# Side-chain swaps in a minibinder against a DUF4258 domain-containing protein

The target was a bacterial DUF4258 domain-containing protein.

Target sequence: MRTIEKTIRLSAHAASYIPKRGFTVEEVEETIRTSEWEPAELRRVQSKKNFPFHNLWNGHYYETKQVHPIFVEEDEIIVITVLTYYF

Starting binder sequence: QLRLNQLVDMLVDLAEDAEEGNDDALADAGDVIASFLNLNETGSPFAAAANGGKKYSRRTLRRVRRLLRRLRRSRSKRRKLRIIRRVIRIMRRA

In silico complex, binder last:
């Protein structure tokens, strides 16, 4: 666990997709704080975490939701986009 | 109802948002396309669920990767939108 606890903030763009992509701010924060950070394209950072789902998403049943933020680390952690996959 | 193609649905939403003036949606679209390529190129067993059951040939994936590179090099919003719409058509047709 890192001892540095920077504020995590979603960009307005990333936040606007919460209802359409089905992630929560809590899931994004948990992913960033508890999962391995990997390089992403365009000088960004990414991490991924699978969450139990066991529910319907747009009429189809899935057992798992993967939450995949792409972010930059400056004075704060700024989340640029969040991808979600159901499987 | 039609099977959900999660990646196409994300791209369609982003193209609409970019048309309405949201420039951040153009960068997000690039990230969605990159994720699509990664899932399909690595042979992930979860790619089918993300793709609505479609399978994509290596030729198709190379074509999409070239379009992603053009998208990222372009400085024109109109050009970027045409590329994104081209990717959507490719993903729907396969």

All structures and binding outcomes here were computed, and none rests on a measurement.

## Binder helix 2 and the target's strands

In round 1, the binder swaps Asp28→Thr and Val32→Ile were together predicted to be deleterious relative to the starting design, the first parent. Asp28, in helix 2, had formed hydrogen bonds to target His13 and Thr81 and a salt bridge to target Arg21. Uncharged Thr28 gave these up, resting against Thr81 and hydrogen-bonding to target Arg44, while Ile32 met target Leu83 and the binder shifted. Loss of the carboxylate's network was the likely cost, although the swaps were not separated. Neither was kept.

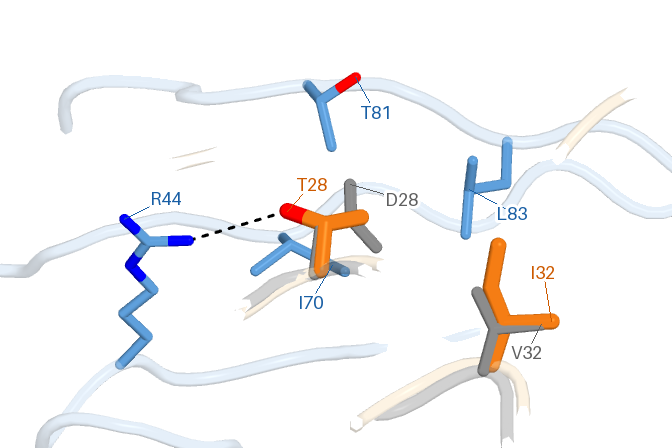
Asp28→Thr and Val32→Ile near target Arg44, Ile70, Thr81 and Leu83, with the old binder laid onto the new pose, old side chains in gray, new ones in orange and target residues in blue. Here and below, any dashes link polar atoms that lie close in one sampled model; only those that persist from model to model count as bonds in the text.

Round 2 combined Ala27→Glu and Leu39→Trp, both in helix 2, and predicted binding was much stronger. Ala27 had only grazed target Arg44, whereas Glu27 formed a salt bridge with it and lay against target Leu42. Leu39 had contacted target Tyr85, and the larger indole of Trp39 also reached target Gln66 and Phe87. Charge pairing and broader aromatic packing could both have contributed. This design became the parent.

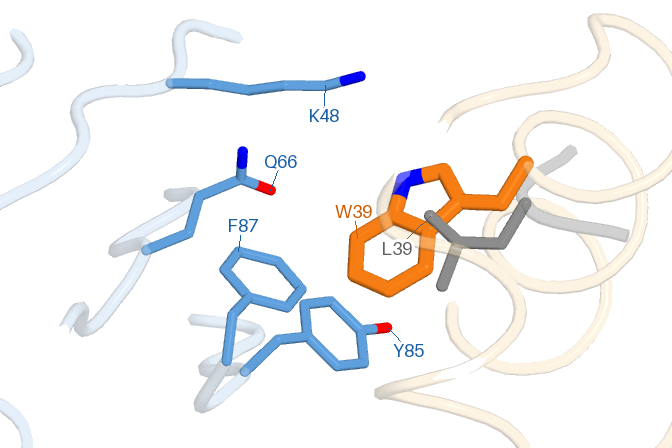
Leu39→Trp with target Lys48, Gln66, Tyr85 and Phe87.

Asp31→Lys in helix 2 and Phe46→Trp in helix 3, the pair in round 3, were computed to be unfavorable. Lys31 preserved the packing against target Ile70 and Thr81, but it put a positive charge beside target Arg44, where Asp31 had made a salt bridge. Trp46 contacted target Phe87 just as Phe46 had, making the charge reversal the more plausible cause. The parent was retained.

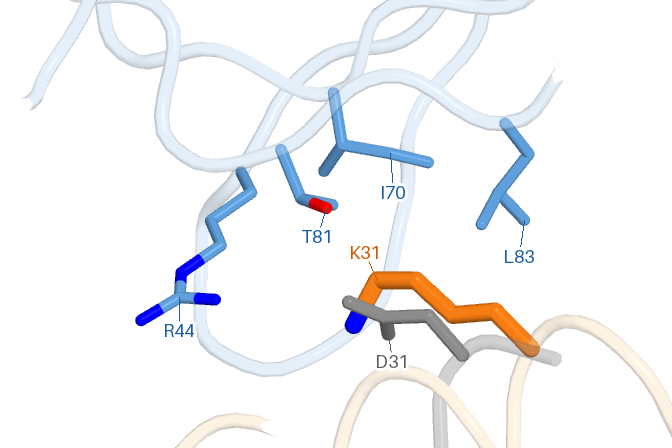
Asp31→Lys with target Arg44, Ile70, Thr81 and Leu83.

Round 4 made the single reversion Trp39→Leu, and predicted binding was weaker. Leucine still touched target Tyr85 but fell short of target Gln66 and Phe87, and binder Glu27 lost its contact with target Leu42. This comparison isolated a contribution from the tryptophan, probably through the reach of its broad ring. Trp39 stayed.

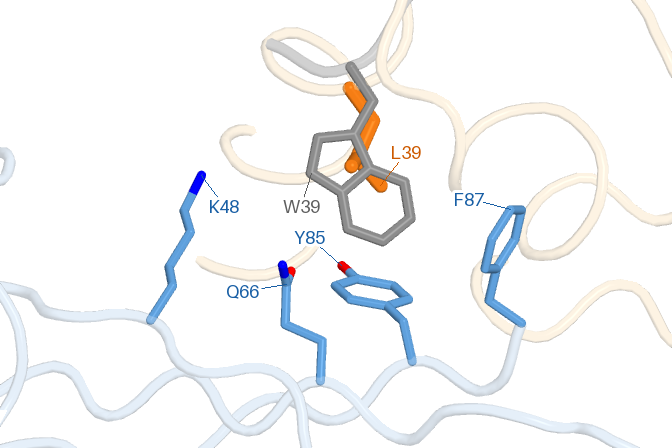
Trp39→Leu beside target Lys48, Gln66, Tyr85 and Phe87.

## Polar contacts at target Tyr86 and His13

In round 5, Gln6→Val in binder helix 1 was predicted to be strongly deleterious. Gln6 had lain against target Tyr86 and hydrogen-bonded to its backbone. Valine, shorter and without an amide, made only glancing contact there, and binder Trp39 and Ala49 both lost touch with target Phe87. The glutamine therefore appeared to secure this end of the interface, and it was retained.

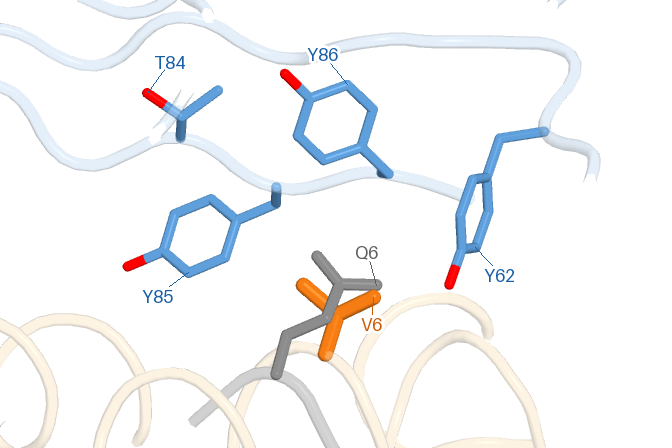
Gln6→Val with target Tyr62, Thr84, Tyr85 and Tyr86.

With Asp28→His in round 6, predicted binding was much weaker. His28 kept a hydrogen bond to target His13 and found the backbone of target Ile80, but it lacked aspartate's bond to target Thr81 and salt bridge to target Arg21. The binder moved, and its Trp39 and Ala49 came away from target Phe87. A bulkier, largely neutral ring seemed a poor substitute for a small anion next to an arginine. The swap was dropped.

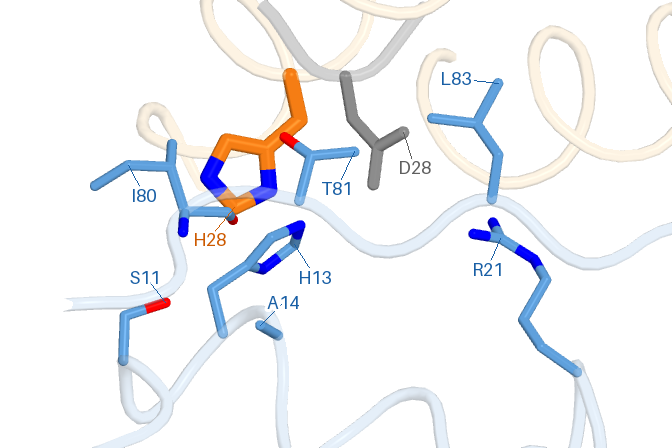
Asp28→His among target residues including His13, Arg21, Ile80 and Thr81.

## The patch around target Glu41, Arg44 and Ile70

Round 7 introduced Asp31→Ile, which was computed to be highly unfavorable. Isoleucine sat against target Ile70 and Thr81, as aspartate had, so it surrendered the salt bridge to target Arg44 without gaining a partner. That uncompensated loss was a likely cause, though the contacts did not explain why the penalty exceeded that of the variant carrying Lys31. The parent was unchanged.

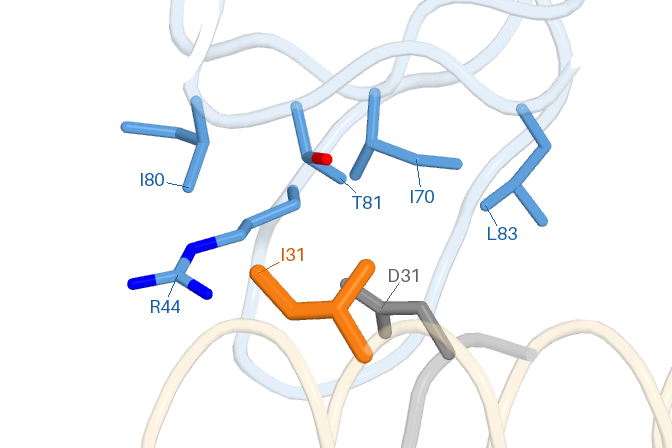
Asp31→Ile with target Arg44, Ile70, Ile80, Thr81 and Leu83.

Round 8 introduced Asp31→Phe, which was computed to be favorable. Phenylalanine also gave up the salt bridge, but its ring spread across target Glu41, Leu42, Arg44 and Ile70. Elsewhere, binder Asp17 settled against target Tyr17, and binder Asn22 gained a hydrogen bond to target His13. A flat aromatic ring can lie along long charged side chains, and this added packing may have repaid the lost ion pair as lysine and isoleucine could not. The Phe31 design became the parent.

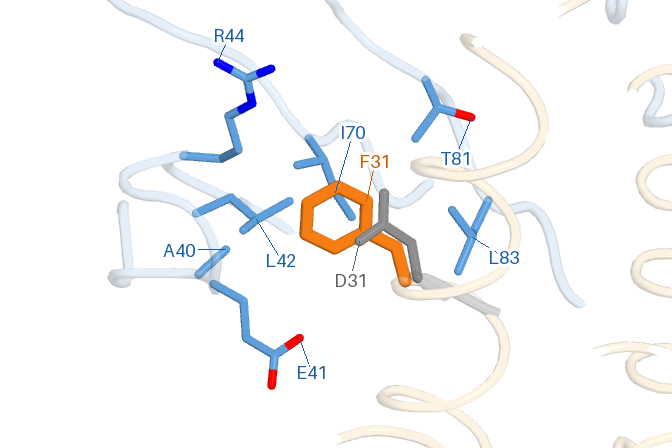
Asp31→Phe among target residues including Glu41, Leu42, Arg44 and Ile70.

In round 9, Phe46→Leu in helix 3 and Leu68→Tyr in helix 4 were predicted to be roughly neutral as a pair. Leu46 maintained the contact with target Phe87. Tyr68 leaned on target Glu41 and hydrogen-bonded to it, where Leu68 had hardly reached. The new bond may have been worth little in competition with water, or the swaps may have offset each other. Neither was carried forward.

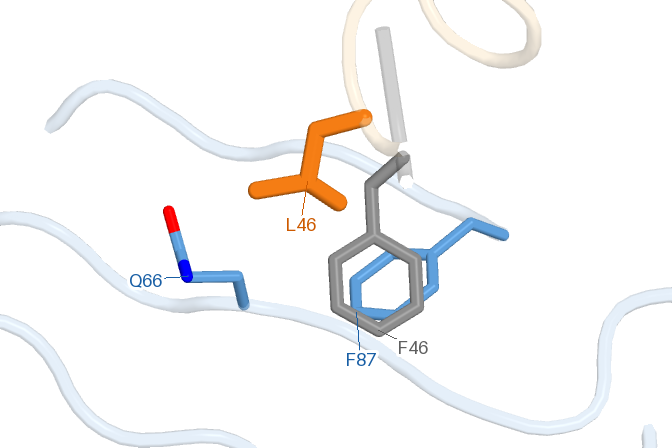
Phe46→Leu beside target Gln66 and Phe87.

## The target's helical face and its Tyr85 patch

Round 10 paired Asp17→Trp in helix 1 with Ala25→Arg in helix 2, and predicted binding was far weaker. Binder Asp17 had hydrogen-bonded to target Tyr17 and rested against it, whereas Trp17 merely brushed that helix. Arg25 reached target His13, but the hydrogen bond from binder Asn22 to that histidine disappeared. Lost polar contacts, or added positive charge near a basic helix, could have been responsible. Both swaps were discarded.

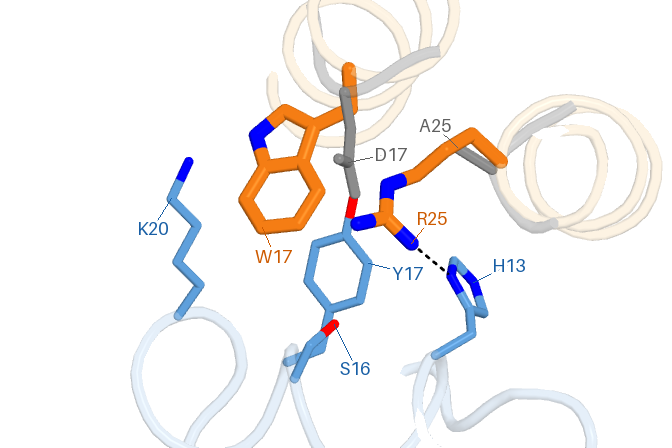
Asp17→Trp and Ala25→Arg with target His13, Ser16, Tyr17 and Lys20.

Met10→Leu in helix 1 and Trp39→Glu, tested in round 11, were predicted to be deleterious. In this parent, Met10 and Trp39 both touched target Tyr85, and neither replacement did. Leu10 stayed against target Arg21, while Glu39 formed a salt bridge with target Lys48. The new ion pair apparently did not make up for uncovering the tyrosine, and the parent stood.

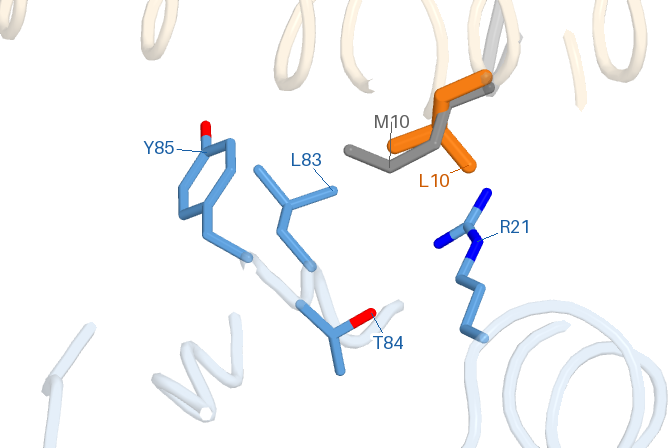
Met10→Leu with target Arg21, Leu83, Thr84 and Tyr85.

In round 12, Asp28→Leu with Ala49→Glu in helix 3 was computed to be strongly unfavorable. Leu28 fitted against target His13, Tyr17 and Thr81 but could make neither aspartate's hydrogen bonds nor its salt bridge to target Arg21. Glu49 retained little of alanine's contact with target Phe87. A nonpolar group in a polar site and a charge beside an aromatic ring were both plausible liabilities. Neither swap was kept.

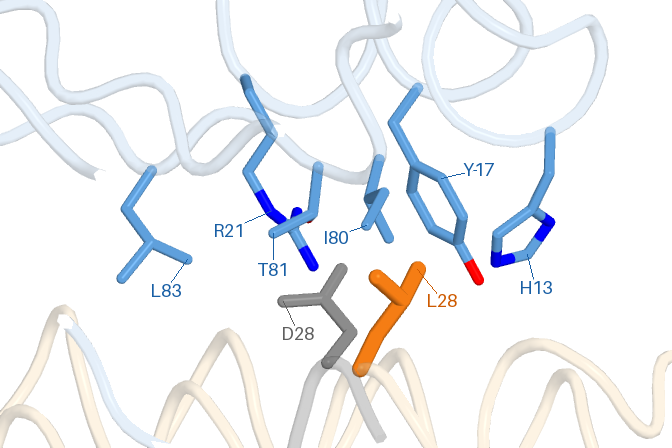
Asp28→Leu among target residues including His13, Tyr17, Arg21 and Thr81.

After Asp13→Glu in helix 1 and Ser35→Met in helix 2, in round 13, predicted binding was weaker. Binder Asp13 had been only marginally engaged with target Tyr17 and Lys20, and Glu13 found no lasting partner. Met35 exchanged serine's hydrogen bond to target Tyr85 for packing against that residue and target Lys48, while binder Ala49 lost target Phe87. The small hydroxyl may have suited the site better, though its effect was not isolated. The parent was retained.

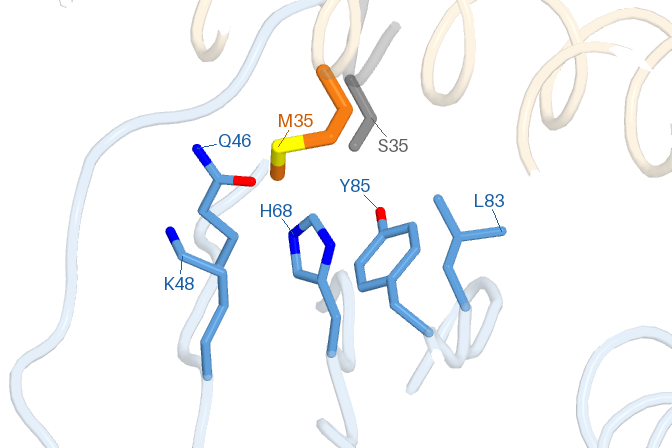
Ser35→Met with target Gln46, Lys48, His68, Leu83 and Tyr85.

Round 14 combined Trp39→Glu with Arg72→Lys in helix 4, and the pair was computed to be unfavorable. Glu39 again traded contact with target Tyr85 for a salt bridge to target Lys48. Lys72 conserved the salt bridge to target Glu41 but lost arginine's contact with target Leu42. Binder Phe46 and Ala50 now met Tyr85, evidently without making up the difference. Rounds 4 and 11 suggested that removing the indole was at least part of the cost. Both swaps were set aside.

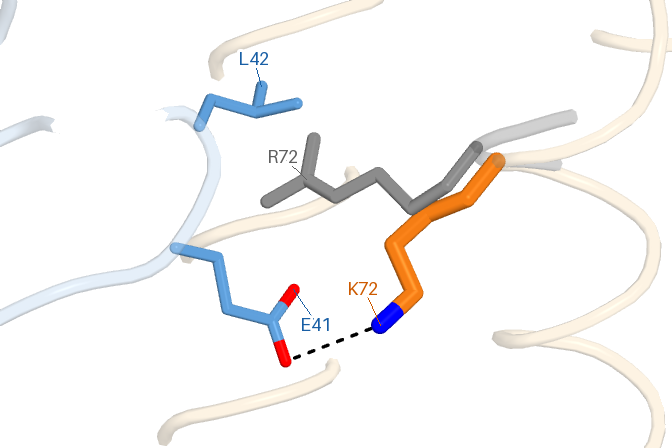
Arg72→Lys beside target Glu41 and Leu42.

Round 15 combined Leu7→Phe in helix 1 with Phe46→Ile, and the pair was predicted to be beneficial. Phe7 contacted target Tyr85 as leucine had, now with an aromatic ring. Ile46 spanned target Tyr85 and Phe87, where Phe46 had met only the latter. Binder Ser35 also drew against Tyr85, binder Trp39 against target Lys48, and binder Leu4 against target Asn58. Closer packing around the tyrosine was a reasonable explanation, though neither swap could be credited alone. Both passed into the new parent.

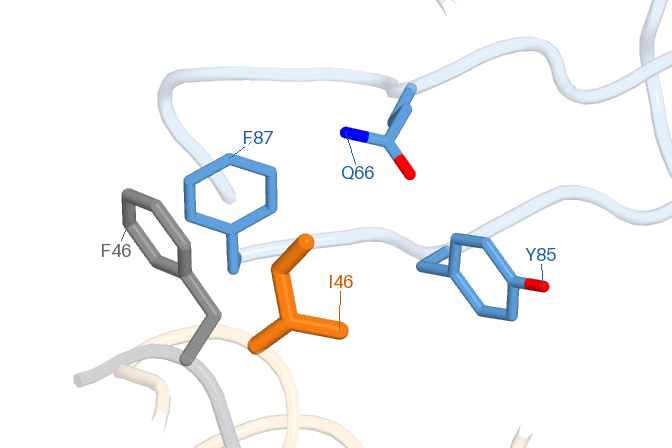
Phe46→Ile with target Gln66, Tyr85 and Phe87.

In round 16, Ala25→Phe left predicted binding about the same. Alanine had scarcely reached target His13, whereas the ring lay against both His13 and target Tyr17. Binder Asp17 gained a salt bridge to target Lys20, but binder Asn22 lost its hydrogen bond to His13. These changes may have cancelled out, and the swap was not adopted.

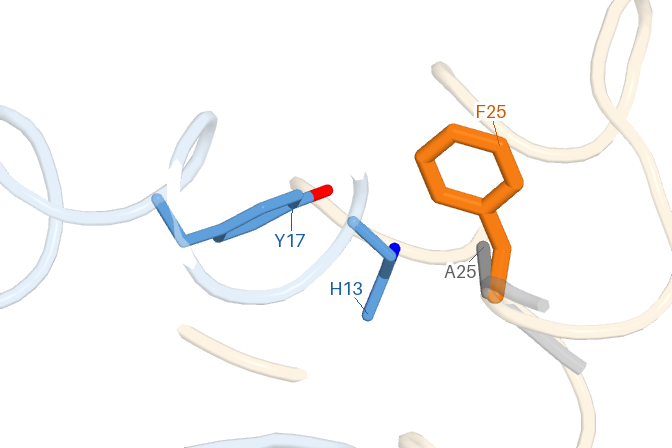
Ala25→Phe beside target His13 and Tyr17.

## Along the target strand from Thr81 to Phe87

Gln6→Ile and Glu27→Trp, made together in round 17, were predicted to be severely deleterious. Ile6 touched target Tyr85 and Tyr86, but its side chain could not hydrogen-bond to the Tyr86 backbone. Trp27 kept the contact with target Leu42 and forfeited the salt bridge to target Arg44. At both sites, nonpolar contact seemed an inadequate replacement for a specific polar interaction, although the share of each was unresolved. The parent stayed as it was.

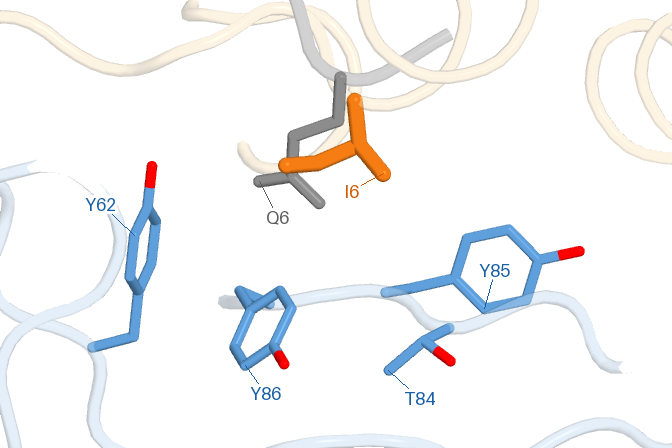
Gln6→Ile with target Tyr62, Thr84, Tyr85 and Tyr86.

Round 18 tested Gln6→Asn with Asp28→Glu, and predicted binding was much weaker. Asn6, one methylene shorter, held no stable contact with the target, and binder Leu4 lost target Asn58. Glu28, one methylene longer, preserved the hydrogen bonds to target His13 and Thr81 and the salt bridge to target Arg21, though not the packing against His13. The contacts pointed mainly to insufficient reach at position 6, without excluding a cost at position 28. Neither swap was retained.

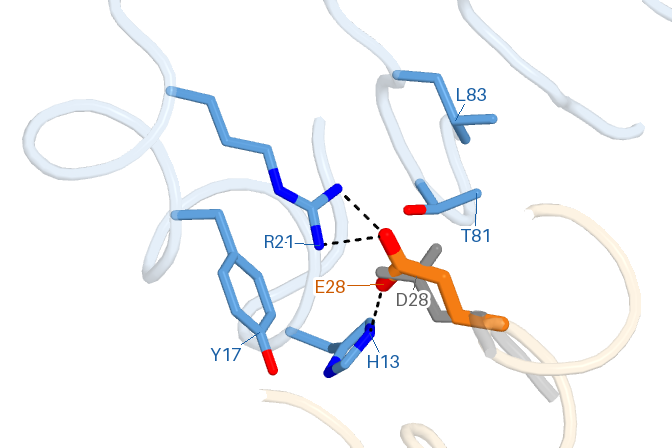
Asp28→Glu with target His13, Tyr17, Arg21, Thr81 and Leu83.

In round 19, Ser35→Trp and Trp39→Asn were computed to be unfavorable. Trp35 covered target Lys48, His68, Leu83 and Tyr85 but lacked serine's hydrogen bond to the tyrosine, and Asn39 made no persistent contact. Placing the indole one helical turn earlier thus did not appear to replace what Ser35 and Trp39 had provided together. The parent was kept.

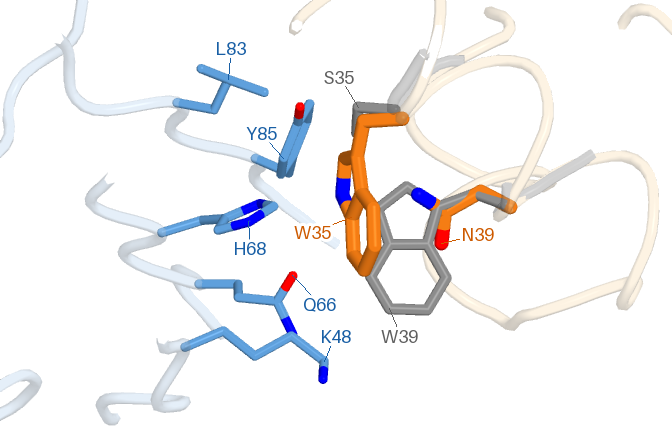
Ser35→Trp and Trp39→Asn with target Lys48, Gln66, His68, Leu83 and Tyr85.

## The interface as a whole

The best design was the parent established in round 15, carrying Leu7→Phe, Ala27→Glu, Asp31→Phe, Leu39→Trp and Phe46→Ile. Its predicted binding was much stronger than that of the starting design, and its interface was modelled with confidence.

Final binder sequence: QLRLNQFVDMLVDLAEDAEEGNDDALEDAGFVIASFLNWNETGSPIAAAANGGKKYSRRTLRRVRRLLRRLRRSRSKRRKLRIIRRVIRIMRRA

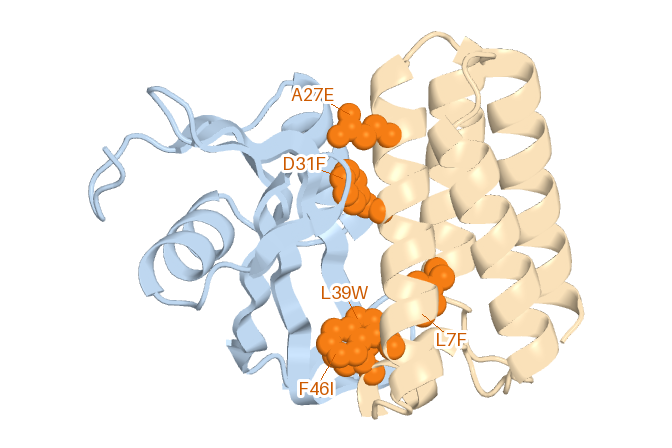
The whole final complex, with the target in pale blue, the binder in pale orange and the side chains that differ from the start as orange spheres.

The predictions favored a binder anchored by polar side chains at positions 6 and 28. Gln6 had the length and the amide to bond to the backbone of target Tyr86, and Asp28 offered a compact carboxylate to target His13, Arg21 and Thr81. Every variant that changed either had weaker predicted binding, even one that altered only their lengths.

Around target Tyr85 and Phe87, the predictions favored aromatic and hydrophobic packing from binder Trp39 and from Phe7 and Ile46 as a pair. Binder Met10, Ser35 and Ala49 remained nearby, and Asp17 kept its hydrogen bond to target Tyr17, although these were tested only in paired swaps. At target Glu41, Leu42 and Arg44, the preferred arrangement was an aromatic ring at binder position 31, accompanied by the complementary charges of Glu27 and Arg72.

The predictions disfavored isoleucine at binder position 31, as well as the variant that placed a lysine there beside target Arg44, and every variant that replaced Trp39 with a smaller or charged residue. Extra bulk at binder positions 25 and 68 brought no computed gain in the variants tried. Giving up a hydrogen bond or salt bridge for nonpolar contact was favored only with Phe31, whose ring engaged a wider stretch of the target.